Nanobody swaps on a helical face of an LprI domain protein

The nanobody covered a helical surface on the lysozyme inhibitor LprI N-terminal domain-containing protein from Limnohabitans. Two stretches of helix formed the site, with nonpolar side chains of alanine, valine, leucine and proline set among glutamines and glutamates. Nothing here was measured in the lab: the structures and the effects on binding were all predicted by computation.

Target sequence: MKRCALAALTALSTTWLCAQSLVGEPEFIRLQREAVASQRAEVMAVYQEEAKACWQKFAVNACLSNARKTRRAALEPLRQQDLLLNAQERQWRTEQRDLRLQGKQTGQPNPP

Starting nanobody: EVQLVESGGGLVQAGGSLRLSCVASGIIVKYFKMAWYRQPPGNERDWVATISSRSTNYADSVKGRFTVSRDNAKNTLYLQMNSLEPEDTATYYCWDQVFNIWGQGTLVTVSS

Computed backbone of the complex, before any changes:
Amino acid sequence: MKRCALAALTALSTTWLCAQSLVGEPEFIRLQREAVASQRAEVMAVYQEEAKACWQKFAVNACLSNARKTRRAALEPLRQQDLLLNAQERQWRTEQRDLRLQGKQTGQPNPP
Amino acid sequence: EVQLVESGGGLVQAGGSLRLSCVASGIIVKYFKMAWYRQPPGNERDWVATISSRSTNYADSVKGRFTVSRDNAKNTLYLQMNSLEPEDTATYYCWDQVFNIWGQGTLVTVSS
């Protein structure tokens, strides 16, 4: 069970690679999904405040149109991150299935 | 696609001030939860400050000396550092929570 700590003798780049190898695990994906959801909620909250403030402006309709466009631009990268997380989850599931099928399973279960 | 680029690091005497910049692309700094971290030589990365749409939070060690701000027109996050101490010597990174993206870092050296 030698971890990335054995490779730490080769310095920071090896530590960085070990952190990178955790990408796609279910716990990392769950945390990233929570971050996306939290960020989406924040975008919606800021939009609501901006929309309310628009009613204090002379050009109310232009103000509202701009706020909606900005909200849309902020939400688009969040949508893209969700797609990435979905792809990472599919890749992890495929790797686990391949390990069960190809690996010599000595009675140890490999949960999903 | 998403990219964070830090700048503004350098050598400064104790008691001095420095402003770091983090220019972002692929995300909108106005809405996104972002943070500053620092890594002192030979040590782990430490949290410095977090900014969200409506609030800022600081590590106790920098409270009252450091200020995080945004320039939405330049899509840039700033870290204003005042009353610098030798213990503030570190590589400073900006970070985006949603994409888990780090900049390349900018070195700050505080001499006594």

Residues are numbered sequentially along each chain, with no antibody numbering scheme. In the starting model, the binder's CDR1 spanned both stretches. Its K30 formed a salt bridge with target E50, and the backbones of its Y31 and K33 hydrogen bonded to target Q39. In CDR2, S53 and R54 reached target E42 and E49, while CDR3 residues Q97, V98 and F99 covered the area around target A35, V36, P77 and L78. This nanobody was the first working design, meaning the best so far, on which each new design was built and against which it was judged.

The first design, F32I/V98I, scored far below the starting nanobody. Binder F32 had rested against target Q39 and L78. V98 had fitted among target V36, Q39, L78 and Q81, with backbone hydrogen bonds to Q32 and Q81. After the swaps, the nanobody could not be placed reliably. Both positions stayed hydrophobic, so shape may have been the problem, through either the loss of a flat ring or extra bulk in a snug spot. Neither swap was kept.

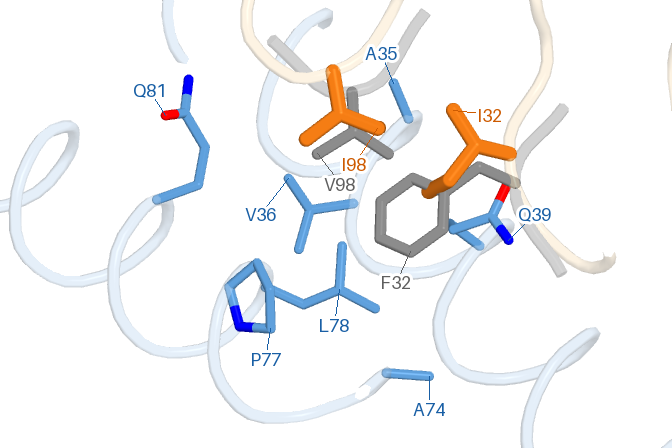
F32I/V98I near target A35, V36, Q39, A74, P77, L78 and Q81, with old side chains in gray, new ones in orange and target residues in blue. In every panel, a dashed line is a polar contact in that particular model; the description keeps to bonds found in a majority of the models.

F32Y/N100R was predicted to boost binding and became the working design. Binder Y32 kept the ring's contacts with target Q39 and L78 and added a hydrogen bond to the backbone of A74, something phenylalanine's side chain cannot do. In CDR3, N100 had only grazed target F28 and Q32, whereas the longer arginine lay against both. Elsewhere, binder K30 settled against target V46 and E50, and binder R54 lost its salt bridge to E49. Either swap could have contributed to the gain.

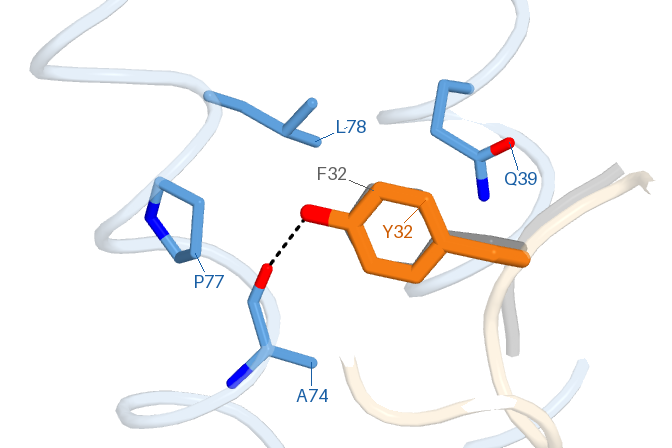
F32Y with target Q39, A74, P77 and L78.

With Y32H/S53L, predicted binding was much weaker, and the pair was dropped. No trustworthy model of the complex emerged. Histidine is shorter and more polar than tyrosine, so it may have failed to both cover target L78 and reach the A74 backbone. In CDR2, S53 had hydrogen bonded to target E42 through its side chain and its backbone, and leucine would have put a bulky nonpolar group beside that carboxylate.

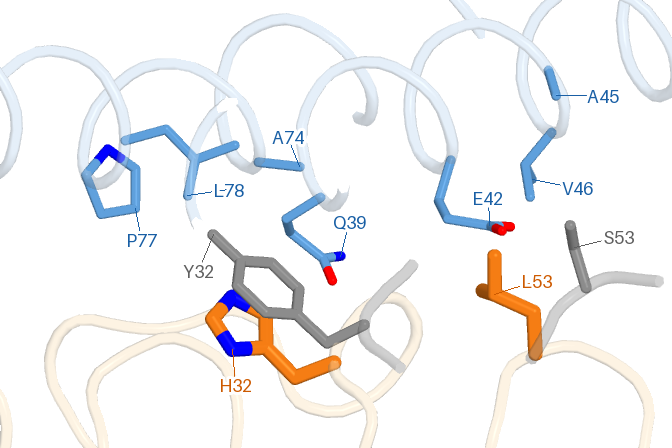
Y32H/S53L with target Q39, E42, A45, V46, A74, P77 and L78.

The single CDR1 swap I28D was computed to be favorable and was carried forward. Isoleucine had leaned on target A73 and A74, while aspartate made no lasting contact with the target. Nearby, binder Y31 gained a hydrogen bond to target T70. Perhaps a short, water-friendly side chain let the loop sit better, but the contacts at position 28 did not themselves explain the improvement.

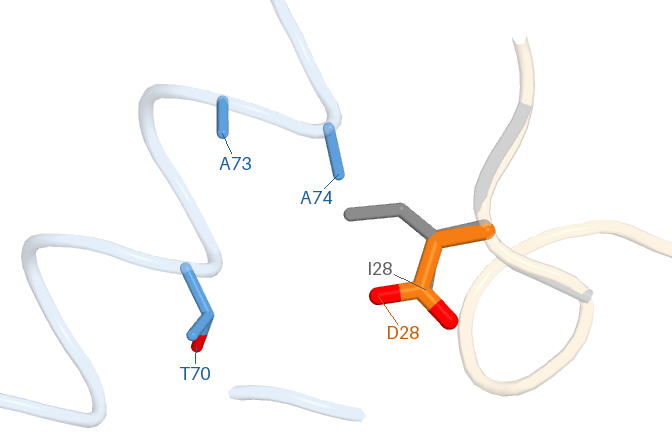
I28D beside target T70, A73 and A74.

K33G/Q97F was predicted to be very harmful, leaving the working design unchanged. Binder K33 had made a backbone hydrogen bond to target Q39, and Q97 had rested on target A35. The variant had no dependable binding geometry. Glycine can still make a backbone bond, but its flexibility might have loosened CDR1, and a rigid phenyl ring in CDR3 might have fitted poorly against the helix.

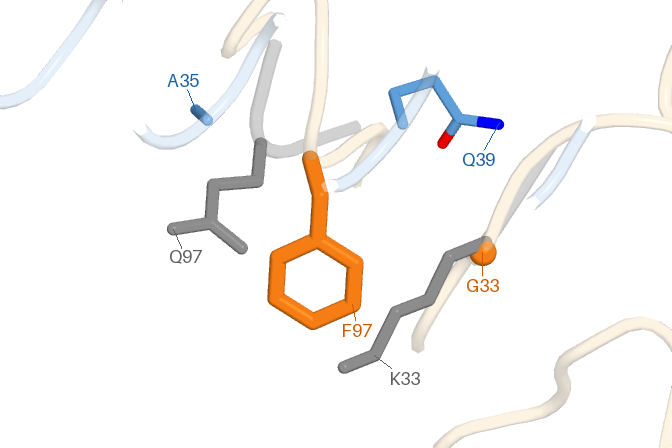
K33G/Q97F with target A35 and Q39, the variant overlaid on the earlier design's pose.

Next came S52G/R100N, which scored below the working design and was set aside. Position 52 in CDR2 only brushed target E42, whether it was serine or glycine. Returning binder position 100 to asparagine reduced the contact with target F28 and Q32 to a light touch. Binder Y31 also lost contact with target R71, though Q97 gained a backbone hydrogen bond to target Q32. The result was consistent with arginine's reach being useful, but a cost from the glycine could not be excluded.

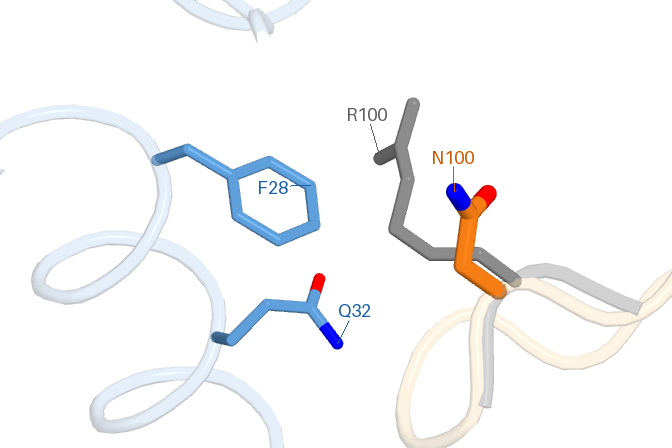
R100N with target F28 and Q32, the old binder overlaid on the new pose.

Y32F, made alone, was predicted to diminish binding, so tyrosine stayed. Phenylalanine still lay against target Q39 and L78, but it lost both the contact with A74 and the hydrogen bond to that residue's backbone. Because the two side chains differ only by a hydroxyl, this was a clean comparison. It suggested that the hydroxyl helped by tying the ring to the target's main chain.

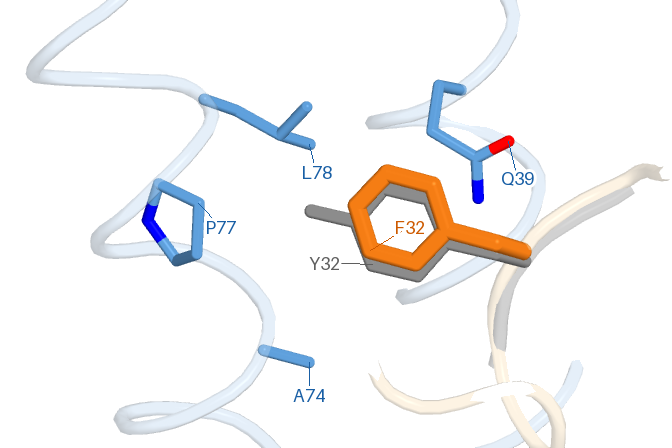
Y32F among target Q39, A74, P77 and L78.

At the same position, Y32L was computed to be strongly unfavorable and was discarded. Tyrosine had bridged target Q39, A74 and L78, and with leucine the nanobody found no convincing placement. Phenylalanine also lacked the hydroxyl yet had cost much less, which suggested that the broad, flat ring mattered in its own right and that a nonpolar side chain was not enough.

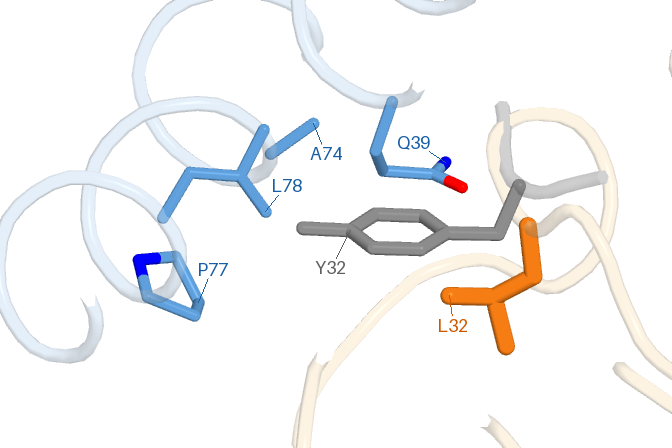
Y32L among target Q39, A74, P77 and L78.

The Y31I/F99Y design scored far below the working design and went no further. Binder Y31 had contacted target V43, V46, T70, R71 and A74, with side-chain hydrogen bonds to E50 and T70. F99 had covered target P77 and Q81. The new model was too uncertain for its contacts to be read. Branched isoleucine may have filled the ring's space badly, or the added hydroxyl at 99 may have disturbed CDR3.

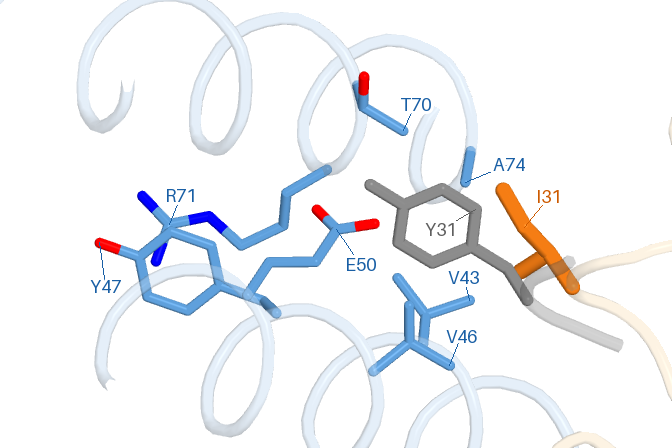
Y31I with target V43, V46, Y47, E50, T70, R71 and A74.

With Y31H/M34I, predicted binding was stronger, and both CDR1 swaps entered the working design. Binder H31 retained the backbone hydrogen bond to target Q39 and still nestled against V43, V46, T70 and A74. It gave up the hydrogen bonds to E50 and T70 and the contact with R71, so these were dispensable in this setting. Neither methionine nor isoleucine at 34 held a contact with the target. The contacts did not account for the gain, which could have come from the smaller ring, from an effect of I34 on the loop's shape, or from both.

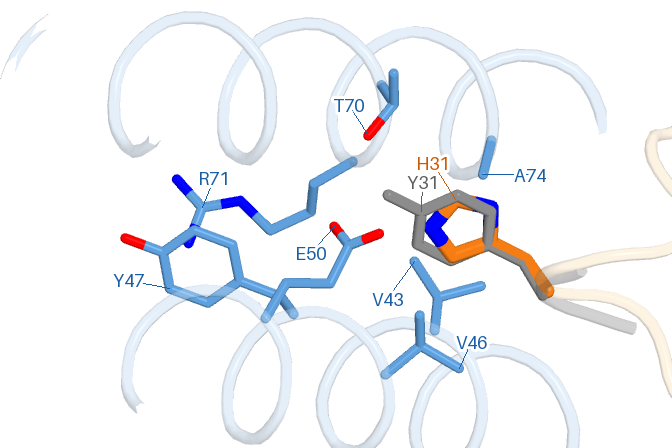
Y31H with target V43, V46, Y47, E50, T70, R71 and A74.

Y32K was predicted to diminish binding sharply and was not adopted. No reliable complex replaced the one in which tyrosine had met target Q39, A74 and L78. Lysine is long and can donate a hydrogen bond, but it offers no flat face, and its charge would probably have been costly to bury beside target L78.

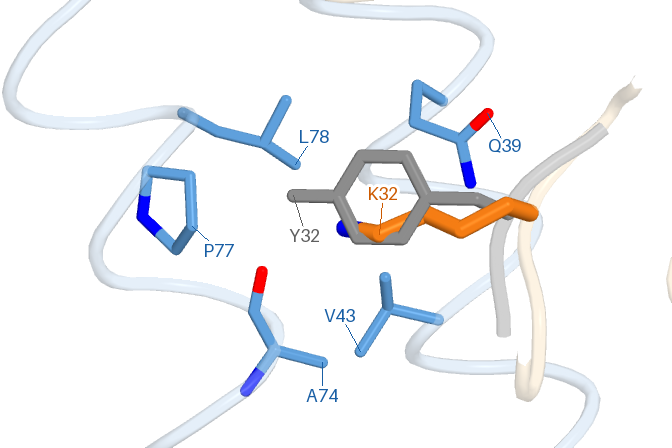
Y32K with target Q39, V43, A74, P77 and L78, the variant overlaid on the earlier design's pose.

D28R/R100G was computed to be highly unfavorable, so D28 and R100 remained. Binder D28 had only skimmed target A74, and arginine there found no stable partner. Glycine at 100 lost the contacts with target F28 and Q32 altogether. The nanobody also shifted on the target, and its Y32 no longer pressed against A74. Losing a CDR3 foothold was a plausible cause, although the charge reversal at 28 could have contributed.

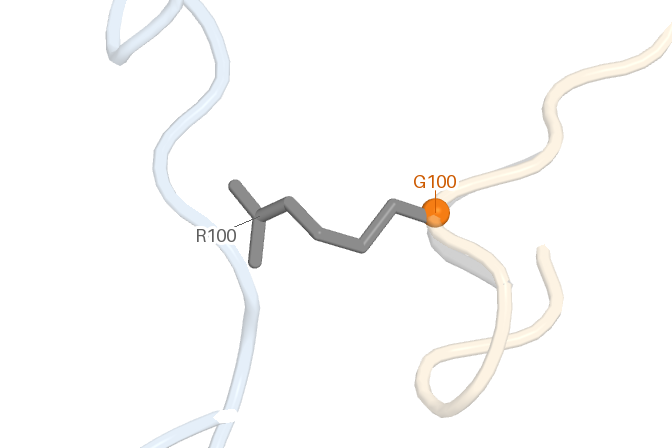
R100G, the old binder overlaid on the new pose, with no target residue near enough to be drawn.

For Y32F/K33P, predicted binding was far weaker, and the working design stood. The variant could not be positioned with confidence. Removing the binder's Y32 hydroxyl, and with it the bond to target A74, had already carried a smaller penalty in an earlier design. K33 had touched target E42 and hydrogen bonded to Q39 through its backbone. Proline lacks a backbone NH and restricts loop geometry, so it probably added to the damage.

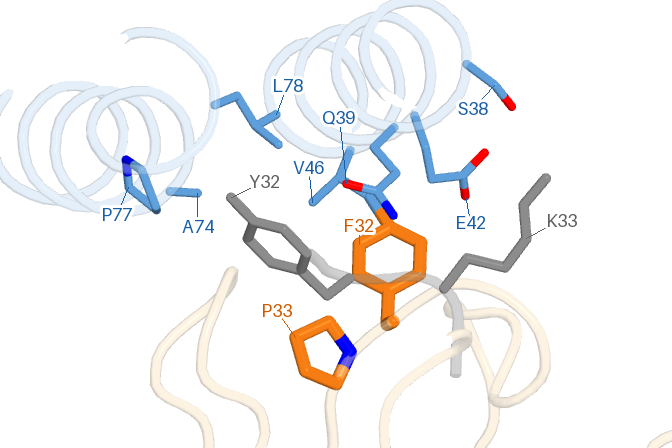
Y32F/K33P with target S38, Q39, E42, V46, A74, P77 and L78.

G26E/S52D was predicted to be severely harmful and was rejected. Both binder residues had been at the margins, G26 of CDR1 just reaching target P77 and S52 just reaching E42, yet the variant yielded no credible complex. Aspartate at 52 could have been repelled by target E42, and replacing glycine could have strained the start of CDR1.

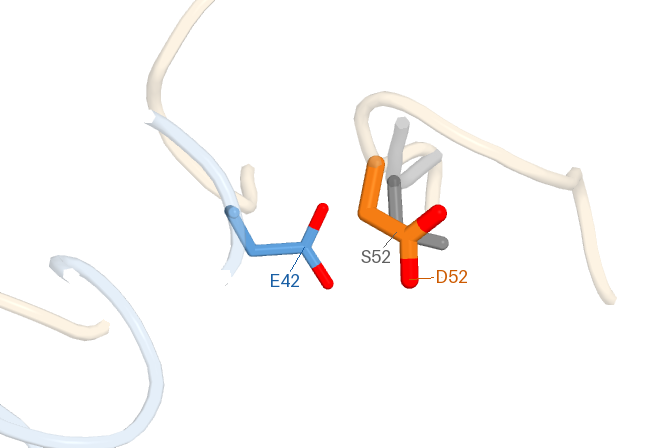
S52D beside target E42, the variant overlaid on the earlier design's pose.

The G26N/F99Y pair scored far below the working design and was left behind. Binder position 26 lost its faint contact with target P77. Where F99 had sat firmly on target P77 and Q81, tyrosine only glanced off them. Aromatic rings often stack well on proline, and the hydroxyl may have pulled this one out of place. However, F99Y was never made alone, and the other design that replaced G26 had also fared badly, so either swap could have been responsible.

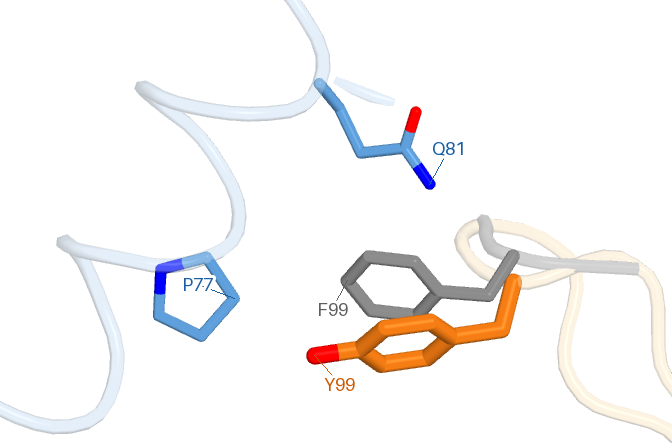
F99Y beside target P77 and Q81.

I27T/Y32Q was computed to be very unfavorable, and neither swap was retained. In CDR1, I27 had made only marginal contact with target P77, while Y32 had engaged Q39, A74 and L78. The variant's placement was unreliable. Glutamine can hydrogen bond but has no ring, which fitted the pattern at position 32, though threonine at 27 might also have weakened the loop's internal packing.

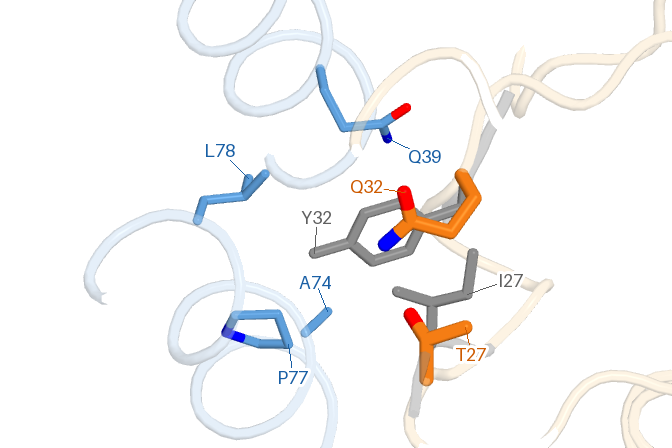
I27T/Y32Q with target Q39, A74, P77 and L78, the variant overlaid on the earlier design's pose.

The best design overall was the one reached with Y31H/M34I, carrying I28D/Y31H/F32Y/M34I/N100R relative to the start. It scored far above the starting nanobody, and its interface was modelled with confidence.

Final nanobody: EVQLVESGGGLVQAGGSLRLSCVASGIDVKHYKIAWYRQPPGNERDWVATISSRSTNYADSVKGRFTVSRDNAKNTLYLQMNSLEPEDTATYYCWDQVFRIWGQGTLVTVSS

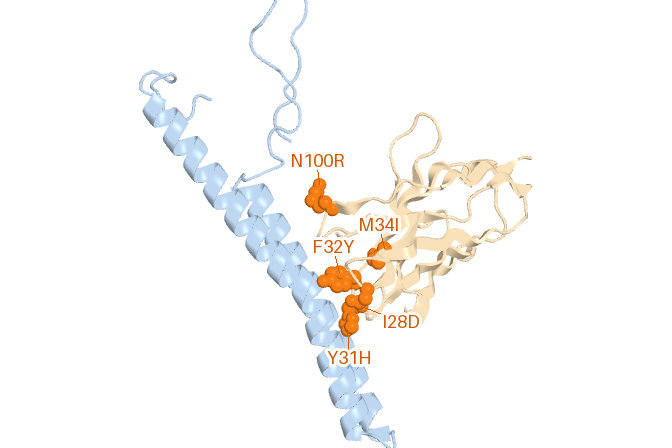
The whole final complex, with the target in pale blue, the binder in pale orange and the side chains that differ from the start as orange spheres.

On this target, the predictions favored an interface carried by binder residues 30 to 33 and 97 to 100, supported by S53 hydrogen bonding to target E42. The clearest preference was for tyrosine at 32, with its ring against target Q39 and L78 and its hydroxyl reaching the A74 backbone. Position 31 did well with a flat ring against target V43, V46, T70 and A74, best as histidine paired with I34. At 28, aspartate was preferred to isoleucine despite making less contact. The favored designs also kept K30 paired with target E50 and the backbones of 31 and 33 bonded to target Q39. In CDR3, they had Q97 on target A35, a compact valine at 98 among V36, Q39 and L78, phenylalanine at 99 on P77 and Q81, and a long arginine at 100 across F28 and Q32.

The predictions argued most directly against giving up the ring or the hydroxyl at binder position 32. On the less certain evidence of paired swaps, they also disfavored isoleucine at 31 or 98, glycine or proline at 33, phenylalanine at 97, tyrosine at 99, a short side chain at 100, replacement of G26, and an acidic or bulky nonpolar CDR2 residue beside target E42.